Engineer: The target is a cupin domain-containing protein from Flavobacteriales: MKVKKNPKTQLLSEGKVFKNLKMMAEANTIGPKHLSVEESVLVILKGKAVLKINDKEYALEVGETKIIPGGIEHYLEIIEDTEAIHIMPVDNKIKILIE

The starting antibody Fv is: VH: EVQLVQSGAEVKKPGASVKVSCKASGYTFTDAYMYWVRQAPGQGLEWIGEIIIKYNVINFNEKFKSRATLTVDTSTSTAYLELSSLRSEDTAVYYCARERGDTYWGQGTLVTVSS VL: DIQMTQSPSSLSASVGDRVTITCKASQNVTLGVAWFQQKPGKAPKGLIRSMSRLQSGVPSRFSGSGSGTDFTLTISSLQPEDFATYYCQQDGYLPDTFGQGTKVEIK

In silico complex, binder last:
Amino acid sequence: MKVKKNPKTQLLSEGKVFKNLKMMAEANTIGPKHLSVEESVLVILKGKAVLKINDKEYALEVGETKIIPGGIEHYLEIIEDTEAIHIMPVDNKIKILIE
Amino acid sequence: EVQLVQSGAEVKKPGASVKVSCKASGYTFTDAYMYWVRQAPGQGLEWIGEIIIKYNVINFNEKFKSRATLTVDTSTSTAYLELSSLRSEDTAVYYCARERGDTYWGQGTLVTVSS
Amino acid sequence: DIQMTQSPSSLSASVGDRVTITCKASQNVTLGVAWFQQKPGKAPKGLIRSMSRLQSGVPSRFSGSGSGTDFTLTISSLQPEDFATYYCQQDGYLPDTFGQGTKVEIK
Repeated sequence: MKVKKNPKTQLLSEGKVFKNLKMMAEANTIGPKHLSVEESVLVILKGKAVLKINDKEYALEVGETKIIPGGIEHYLEIIEDTEAIHIMPVDNKIKILIE
Repeated sequence: EVQLVQSGAEVKKPGASVKVSCKASGYTFTDAYMYWVRQAPGQGLEWIGEIIIKYNVINFNEKFKSRATLTVDTSTSTAYLELSSLRSEDTAVYYCARERGDTYWGQGTLVTVSS
Repeated sequence: DIQMTQSPSSLSASVGDRVTITCKASQNVTLGVAWFQQKPGKAPKGLIRSMSRLQSGVPSRFSGSGSGTDFTLTISSLQPEDFATYYCQQDGYLPDTFGQGTKVEIK
């Protein structure tokens, strides 16, 4: 009983090399399939999510981090209300696939 | 420093194909992504599709998906757009654009489709 | 597809005026929009990325702001060389889409 819903995203800070986005998503939702041009780091601040990538699943909980490869489609399944920081190069671009 | 130089103007008949080239210089070709946009006379900008070169990931506007092909030749740092089954409404200036933070555009290629 | 609607379609302003162009998305594009300038007979030129990031070589009189569905390009003190058509673009959702353009004419 999972509902597709885009997470809320907010730019928190930006330096010369990195930018940081905050992501907030509701429990029992599925985020959109997407990719980014550069690799990035996802850090879970609150909640639980499952990263789905390359037909594999990775459970992510508070304090866990994940390197997300560039150029590869993935999505998040949100188990509990989740807050995360997404650290990426300033020039990175995220492309959301609308199905 | 970043430069995109496109092939020259083309005149085509309905039903033909056109292949527009975009030669890049001034940066590492595979480190950016490229997209193609067209502009019919007196009209706005229409996105055709894109390629993330280092991963060969290609996305199209559904409007063009059946008729358009995007390719690259990394040995010559050149991107190509091929559009088949041309119609008069395909008459437009076709632009390549390269993005890595800043966006740079080619000079445009006029494609005229007429009987 | 996400529709981008610009307003106004055209405007006339004097040198030194503050000019504001808006762009409204048909759904949330929170990762932002880009802005482009196009002069007659020329290719578009990038101005703003990610809502507010100024591209290299673009004068500081240009700025972008907004979030969600509502985005604004501002020219704080219009100059004669700013005569052009301006386009917004959303590039976070496939397919990428552009606004219809806003023509800025100098009085």

Where does it sit?

Analyst: Structures and binding outcomes here are all predictions, with nothing measured. Numbering runs sequentially along each chain; HC and LC mark the antibody's heavy and light chains, and other residues are the target's.

LC CDR3 pairs backbone to backbone with the target strand at Ile96. Nearby, Lys93 forms salt bridges with HC Glu99 and LC Asp91, and Lys95 with HC Glu50 and LC Asp96. HC CDR2 covers the target loops bearing Val37, Glu38, Gly70 and Gly71.

Engineer: What does HC D31I + LC T30L + LC L31S do?

Analyst: Computed binding is about level, so the starting design remains the parent. In LC CDR1, Ser31 gives up leucine's contact with target Ile94, and LC Leu30 only brushes Thr9. HC position 31 stays marginal to Glu38. LC Arg53 switches its salt bridge from target Asp91 to Glu14.

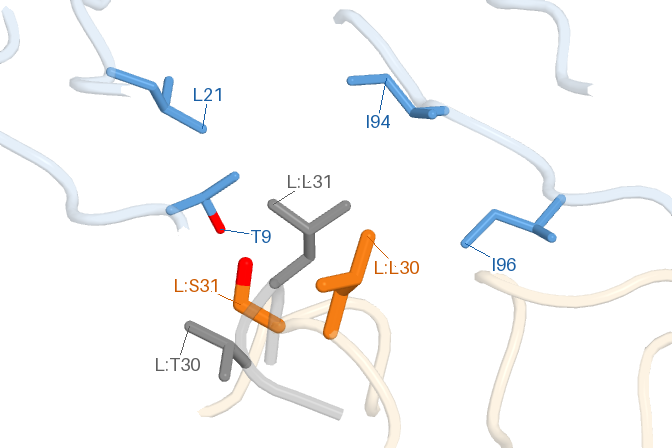
LC L31S and T30L near target Thr9 and Ile94, with old side chains gray, new ones orange and target residues blue. Here and below, any dashes link polar atoms that lie close in one sampled model; the description keeps to bonds found in a majority of the models.

Engineer: And HC R100H + LC L31E + LC G32D?

Analyst: This mutant is predicted to boost binding and becomes the parent. LC Asp32 puts a carboxylate near target Lys93, a plausible charge match, though contact is faint. LC Glu31 loses Ile94, and HC His100 in CDR3 grazes target Glu38 and Asp91 as arginine does. HC Tyr33 shifts from Lys93 to Lys95. No single substitution clearly explains the gain.

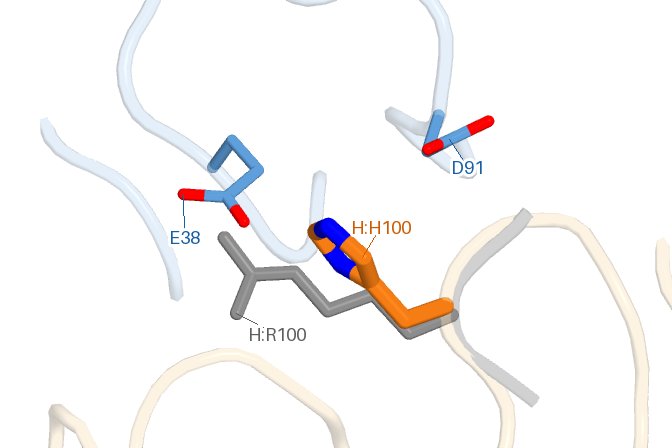
HC R100H beside target Glu38 and Asp91.

Engineer: How about HC G101Y + LC D32S + LC G92N?

Analyst: Computed binding goes down, and the parent stays. HC Tyr101 reaches target Val90 and Asp91, and LC Asn92 adds a hydrogen bond to the Ile94 backbone. However, LC Ser32 removes the charge near Lys93, and HC Tyr33 and HC Glu50 lose packing against Lys95. Those losses may outweigh the additions.

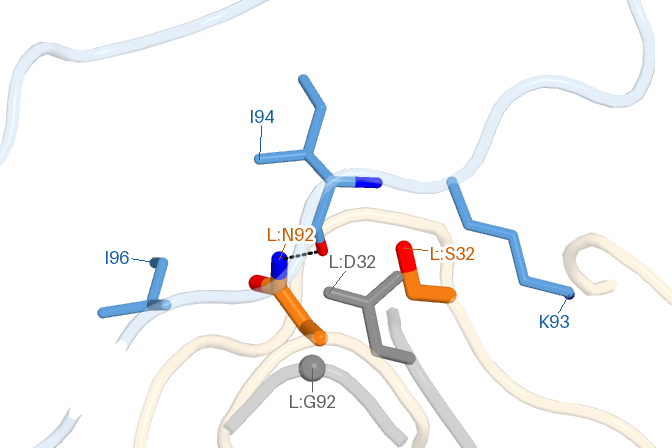
LC G92N and D32S with target Lys93, Ile94 and Ile96.

Engineer: What about HC K54R + HC E99Q + LC G92L?

Analyst: It is expected to help, making this the new parent. LC Leu92 keeps glycine's backbone hydrogen bond with Ile96 and adds a nonpolar side chain against that residue, a possible source of the gain. HC Arg54 preserves the salt bridge to Glu38. HC Gln99 gives up its bridge to Lys93, which still has LC Asp32 and LC Asp91 as partners.

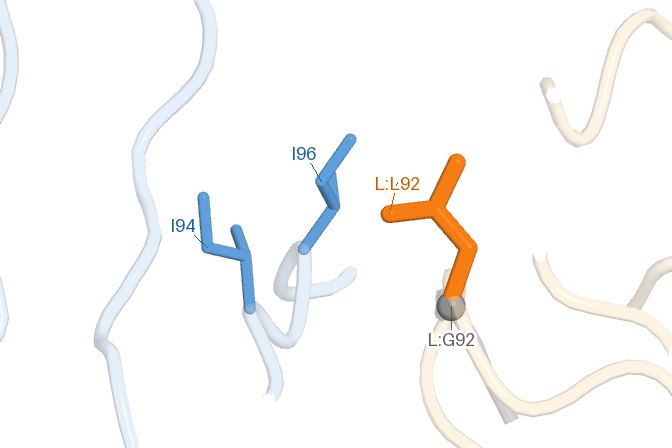
LC G92L beside target Ile94 and Ile96.

Engineer: What comes of HC Y33E + HC G101S + LC L94Y?

Analyst: Predicted binding hardly moves, so the parent is kept. HC Glu33 in CDR1 retains Val37 but loses the ring's contacts with Lys93 and Lys95. The salt bridges from HC Glu50 to Lys95 and LC Arg49 to target Asp91 also go. Perhaps in compensation, LC Tyr94 extends from Lys95 to Leu97, and HC Ser101 settles against target Asp91.

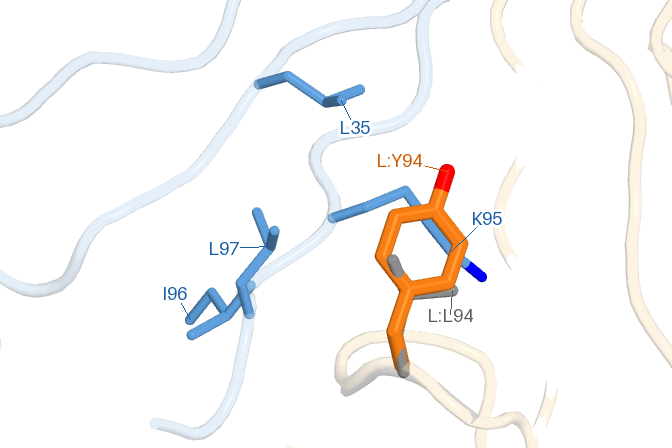
LC L94Y with target Leu35, Lys95 and Leu97.

Engineer: And HC Y55Q + LC R53D + LC Y93S?

Analyst: The mutant is predicted to diminish binding sharply and is dropped. LC Asp53 in CDR2 replaces a salt bridge to Glu14 with like charges at close range. LC Ser93 loses tyrosine's hydrogen bond to Asn6 and most contact with Ile96. HC Gln55 still covers Gly70 and Gly71 and bonds to the Val37 backbone, so the LC substitutions look the likelier causes.

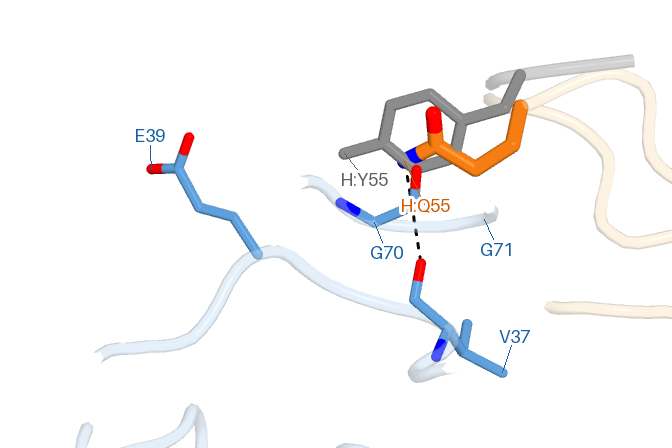
HC Y55Q near target Val37, Gly70 and Gly71.

Engineer: How does HC E50T + HC R54Y + HC Y55V fare?

Analyst: Computed binding goes down steeply, leaving the parent in place. HC Thr50 loses the salt bridge to Lys95, and HC Tyr54 trades the one to Glu38 for a hydrogen bond to the Val37 backbone. HC Val55 scarcely reaches Gly70 and Gly71, whose exposed backbone offers a surface for a longer side chain.

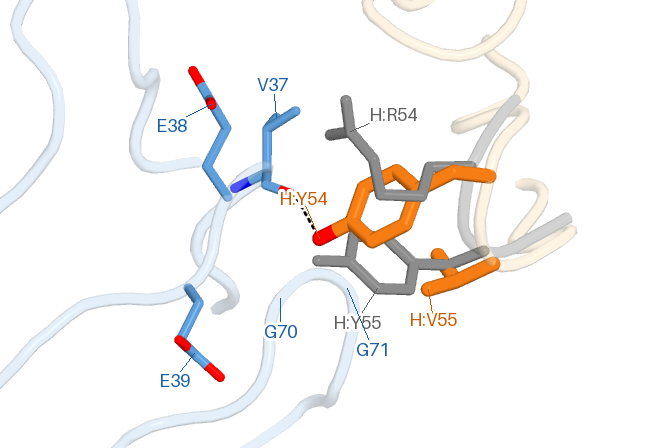
HC Y55V and R54Y with target Val37, Glu38, Gly70 and Gly71.

Engineer: What about HC H100N + LC R49P + LC P95L?

Analyst: Expect it to hurt badly; the parent stays. Target Asp91 loses both its salt bridge with framework residue LC Arg49 and close contact with HC position 100. The bridge from LC Arg53 to Glu14 disappears too. LC position 95 has no lasting target contact either way, though exchanging prolines could alter the backbone.

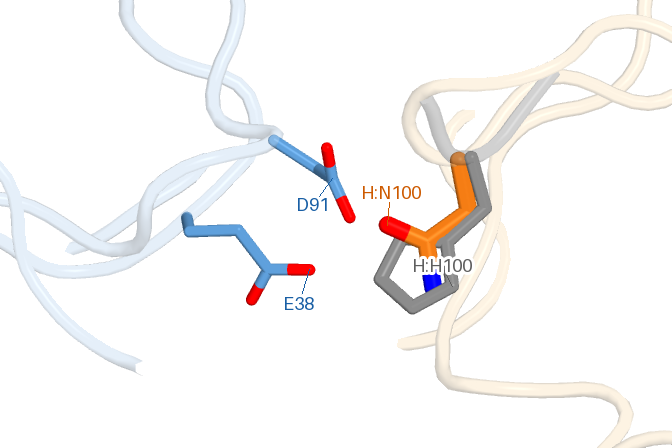
HC H100N beside target Glu38 and Asp91.

Engineer: And HC Y33G + LC D32S + LC L94T?

Analyst: This is predicted to diminish binding greatly, so it is discarded. All three side chains shrink. HC Gly33 abandons Val37, Lys93 and Lys95, LC Ser32 loses the salt bridge to Lys93, and LC Thr94 loses the backbone bond to Ile96 and packing against Lys95. A new hydrogen bond from HC Gln99 to Lys93 apparently cannot compensate.

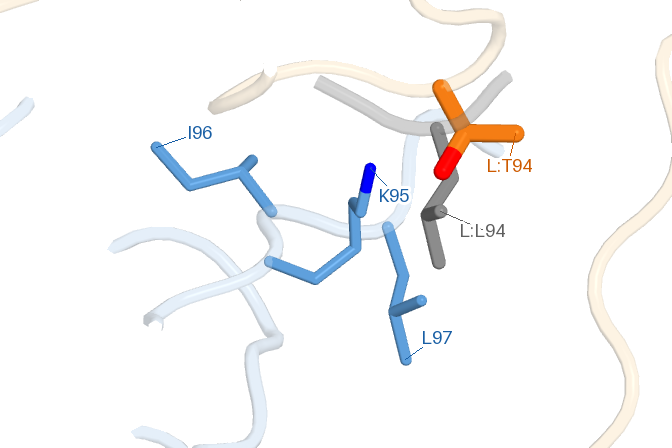
LC L94T along target Lys95, Ile96 and Leu97.

Engineer: What does HC D31K + HC H100K + LC L94Y give?

Analyst: Computed binding goes down, and the parent holds. HC Lys100 gains a salt bridge to Glu38, LC Tyr94 again reaches Leu97, and HC Lys31 remains peripheral. Meanwhile HC Tyr33 loses Lys95 and HC Tyr55 loses Gly71. The substituted residues' own contacts do not explain the decline.

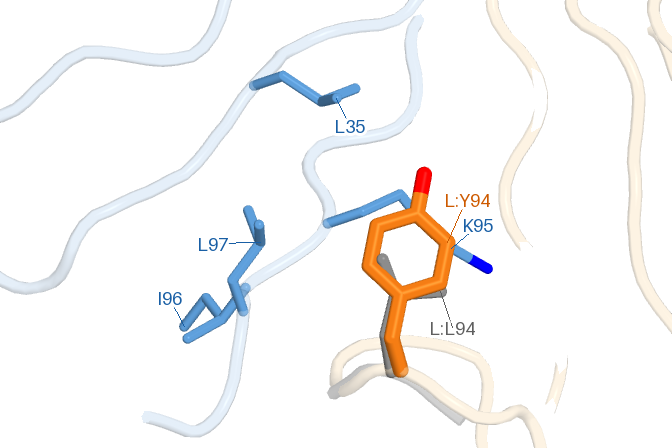
LC L94Y near target Leu35, Lys95 and Leu97.

Engineer: How about HC R54H + HC G101L + LC Y93W?

Analyst: It is expected to hurt considerably and is not kept. HC His54, shorter and mostly uncharged, loses the Glu38 salt bridge. LC Trp93 touches Asn6 and Ile96 but lacks tyrosine's hydrogen bond. HC Leu101 meets target Val90 and Asp91, while LC Arg49 loses its bridge to that aspartate. Added bulk seems a poor trade for these polar pairings.

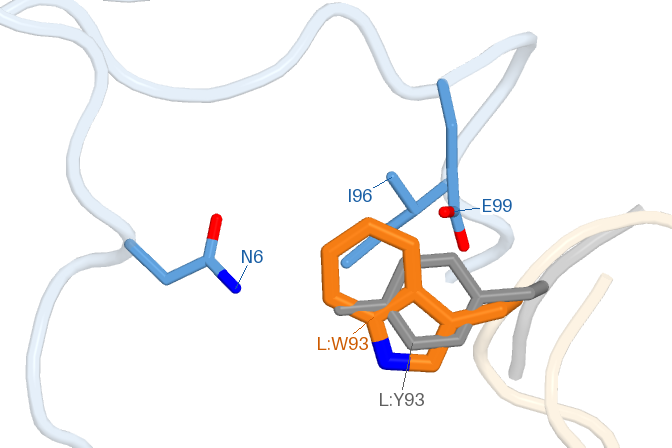
LC Y93W with target Asn6 and Ile96.

Engineer: And HC I52M + HC H100K + LC L92D?

Analyst: Computed binding goes far down, so the parent continues. HC Met52 spreads from Val37 to Leu35 and Ser36, but HC Lys100 largely leaves target Asp91. LC Asp92 keeps the backbone bond while losing leucine's packing against Ile96. A carboxylate probably suits that nonpolar neighbor poorly.

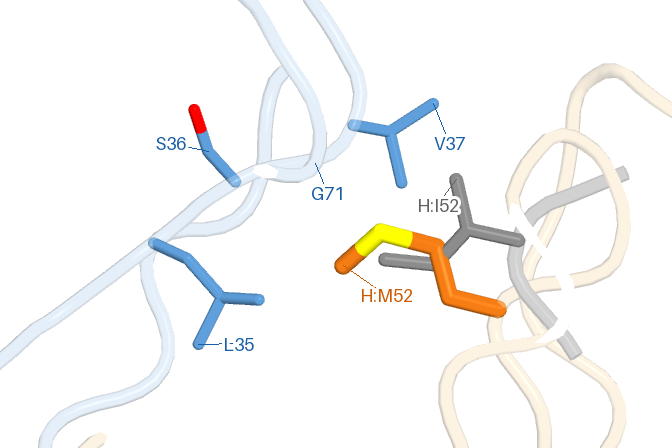
HC I52M beside target Leu35, Ser36 and Val37.

Engineer: What happens with LC D91N + LC Y93F + LC L94W?

Analyst: These CDR3 substitutions are predicted to diminish binding and are set aside. LC Asn91 replaces the Lys93 salt bridge with neutral hydrogen bonds. LC Phe93 adds Ile98 but has no hydroxyl for Asn6, and LC Trp94 adds Leu35 and Leu97. The lost charge and hydroxyl may matter more than the wider contact.

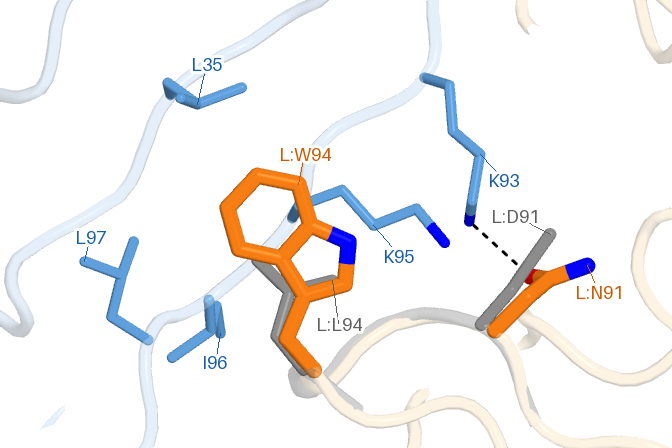
LC L94W and D91N with target Leu35, Lys93, Lys95 and Leu97.

Engineer: And HC A32G + HC V57S + HC I58K?

Analyst: Computed binding goes up, and this mutant becomes the parent. HC Ser57 in CDR2 keeps valine's contact with Gly71 and adds a hydrogen bond to its backbone, a natural partner for a small hydroxyl. That may contribute, though it is not isolated. HC Gly32 only skims Val37 and Glu38, and HC position 58 remains clear of the target.

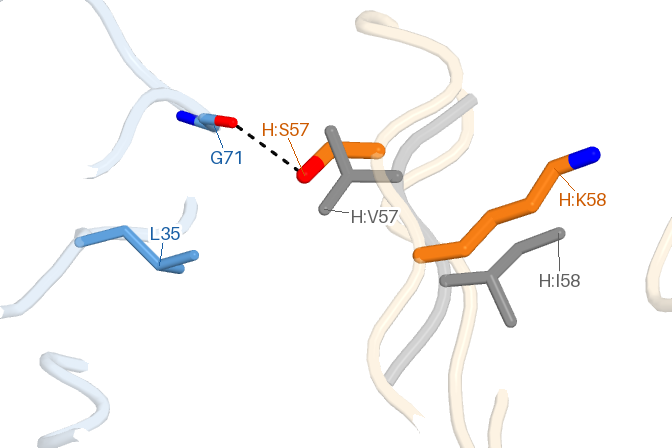
HC V57S and I58K near target Leu35 and Gly71.

Engineer: What about HC G101K + LC D32Q + LC L94E?

Analyst: The mutant is expected to hurt substantially, so the parent stands. LC Gln32 still touches Lys93 and bonds to the Ile94 backbone, but the salt bridge is gone. LC Glu94 loses packing against Lys95 without forming a bridge to it. HC Lys101 contacts target Asp91, also without a bridge, as HC His100 loses its hold there.

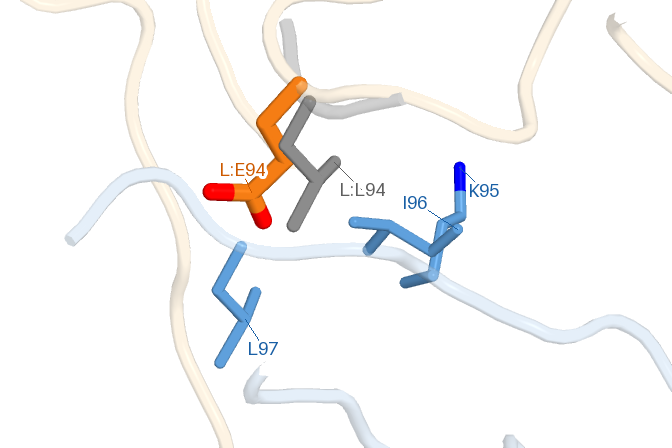
LC L94E with target Lys95, Ile96 and Leu97.

Engineer: And HC Y33H + LC L92F + LC L94K?

Analyst: It is predicted to diminish binding markedly and is dropped. HC His33 keeps Val37 but loses both target lysines, including a hydrogen bond to Lys95. Since the Glu33 mutant loses those lysines with little net effect, that is an incomplete explanation. LC Phe92 and LC Lys94 retain their predecessors' contacts, although the latter brings positive charge beside Lys95.

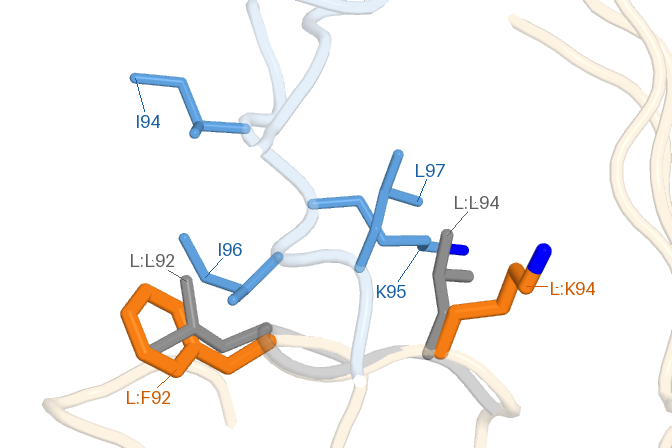
LC L94K and L92F along target Ile94, Lys95, Ile96 and Leu97.

Engineer: Which design is best overall?

Analyst: The current parent, with computed binding far above the start and a confidently predicted interface. It carries HC A32G + K54R + V57S + I58K + E99Q + R100H and LC L31E + G32D + G92L.

Its sequence is: VH: EVQLVQSGAEVKKPGASVKVSCKASGYTFTDGYMYWVRQAPGQGLEWIGEIIIRYNSKNFNEKFKSRATLTVDTSTSTAYLELSSLRSEDTAVYYCARQHGDTYWGQGTLVTVSS VL: DIQMTQSPSSLSASVGDRVTITCKASQNVTEDVAWFQQKPGKAPKGLIRSMSRLQSGVPSRFSGSGSGTDFTLTISSLQPEDFATYYCQQDLYLPDTFGQGTKVEIK

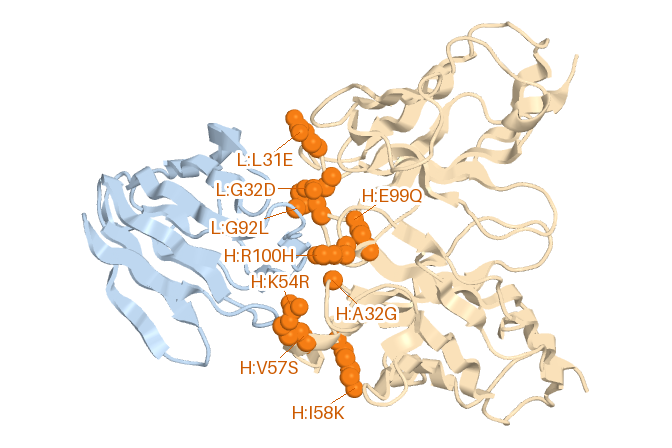
The whole final complex, with the target pale blue, the binder pale orange and side chains differing from the start as orange spheres.

Engineer: What does this target want from a binder?

Analyst: The substitutions come in groups, so individual preferences are inferences. The predictions favor backbone pairing with Ile96 through leucines at LC 92 and 94, with LC Tyr93 between them reaching Asn6 and Ile98.

They also favor matched charges: LC Asp32 and LC Asp91 for Lys93, HC Glu50 and LC Asp96 for Lys95, and arginines at HC 54, LC 49 and LC 53 for target Glu38, Asp91 and Glu14, respectively. HC Tyr33 and HC Ile52 cover Val37, HC His100 rests against target Asp91, and HC Tyr55 and a small hydroxyl at HC 57 suit the glycine loop.

They disfavor mutants that neutralize the LC aspartates at Lys93, put an acid beside Glu14, place charge at LC 92 or 94, remove the LC Tyr93 hydroxyl or add bulk at HC 101. Extra contact seldom appears to repay a lost charge pairing.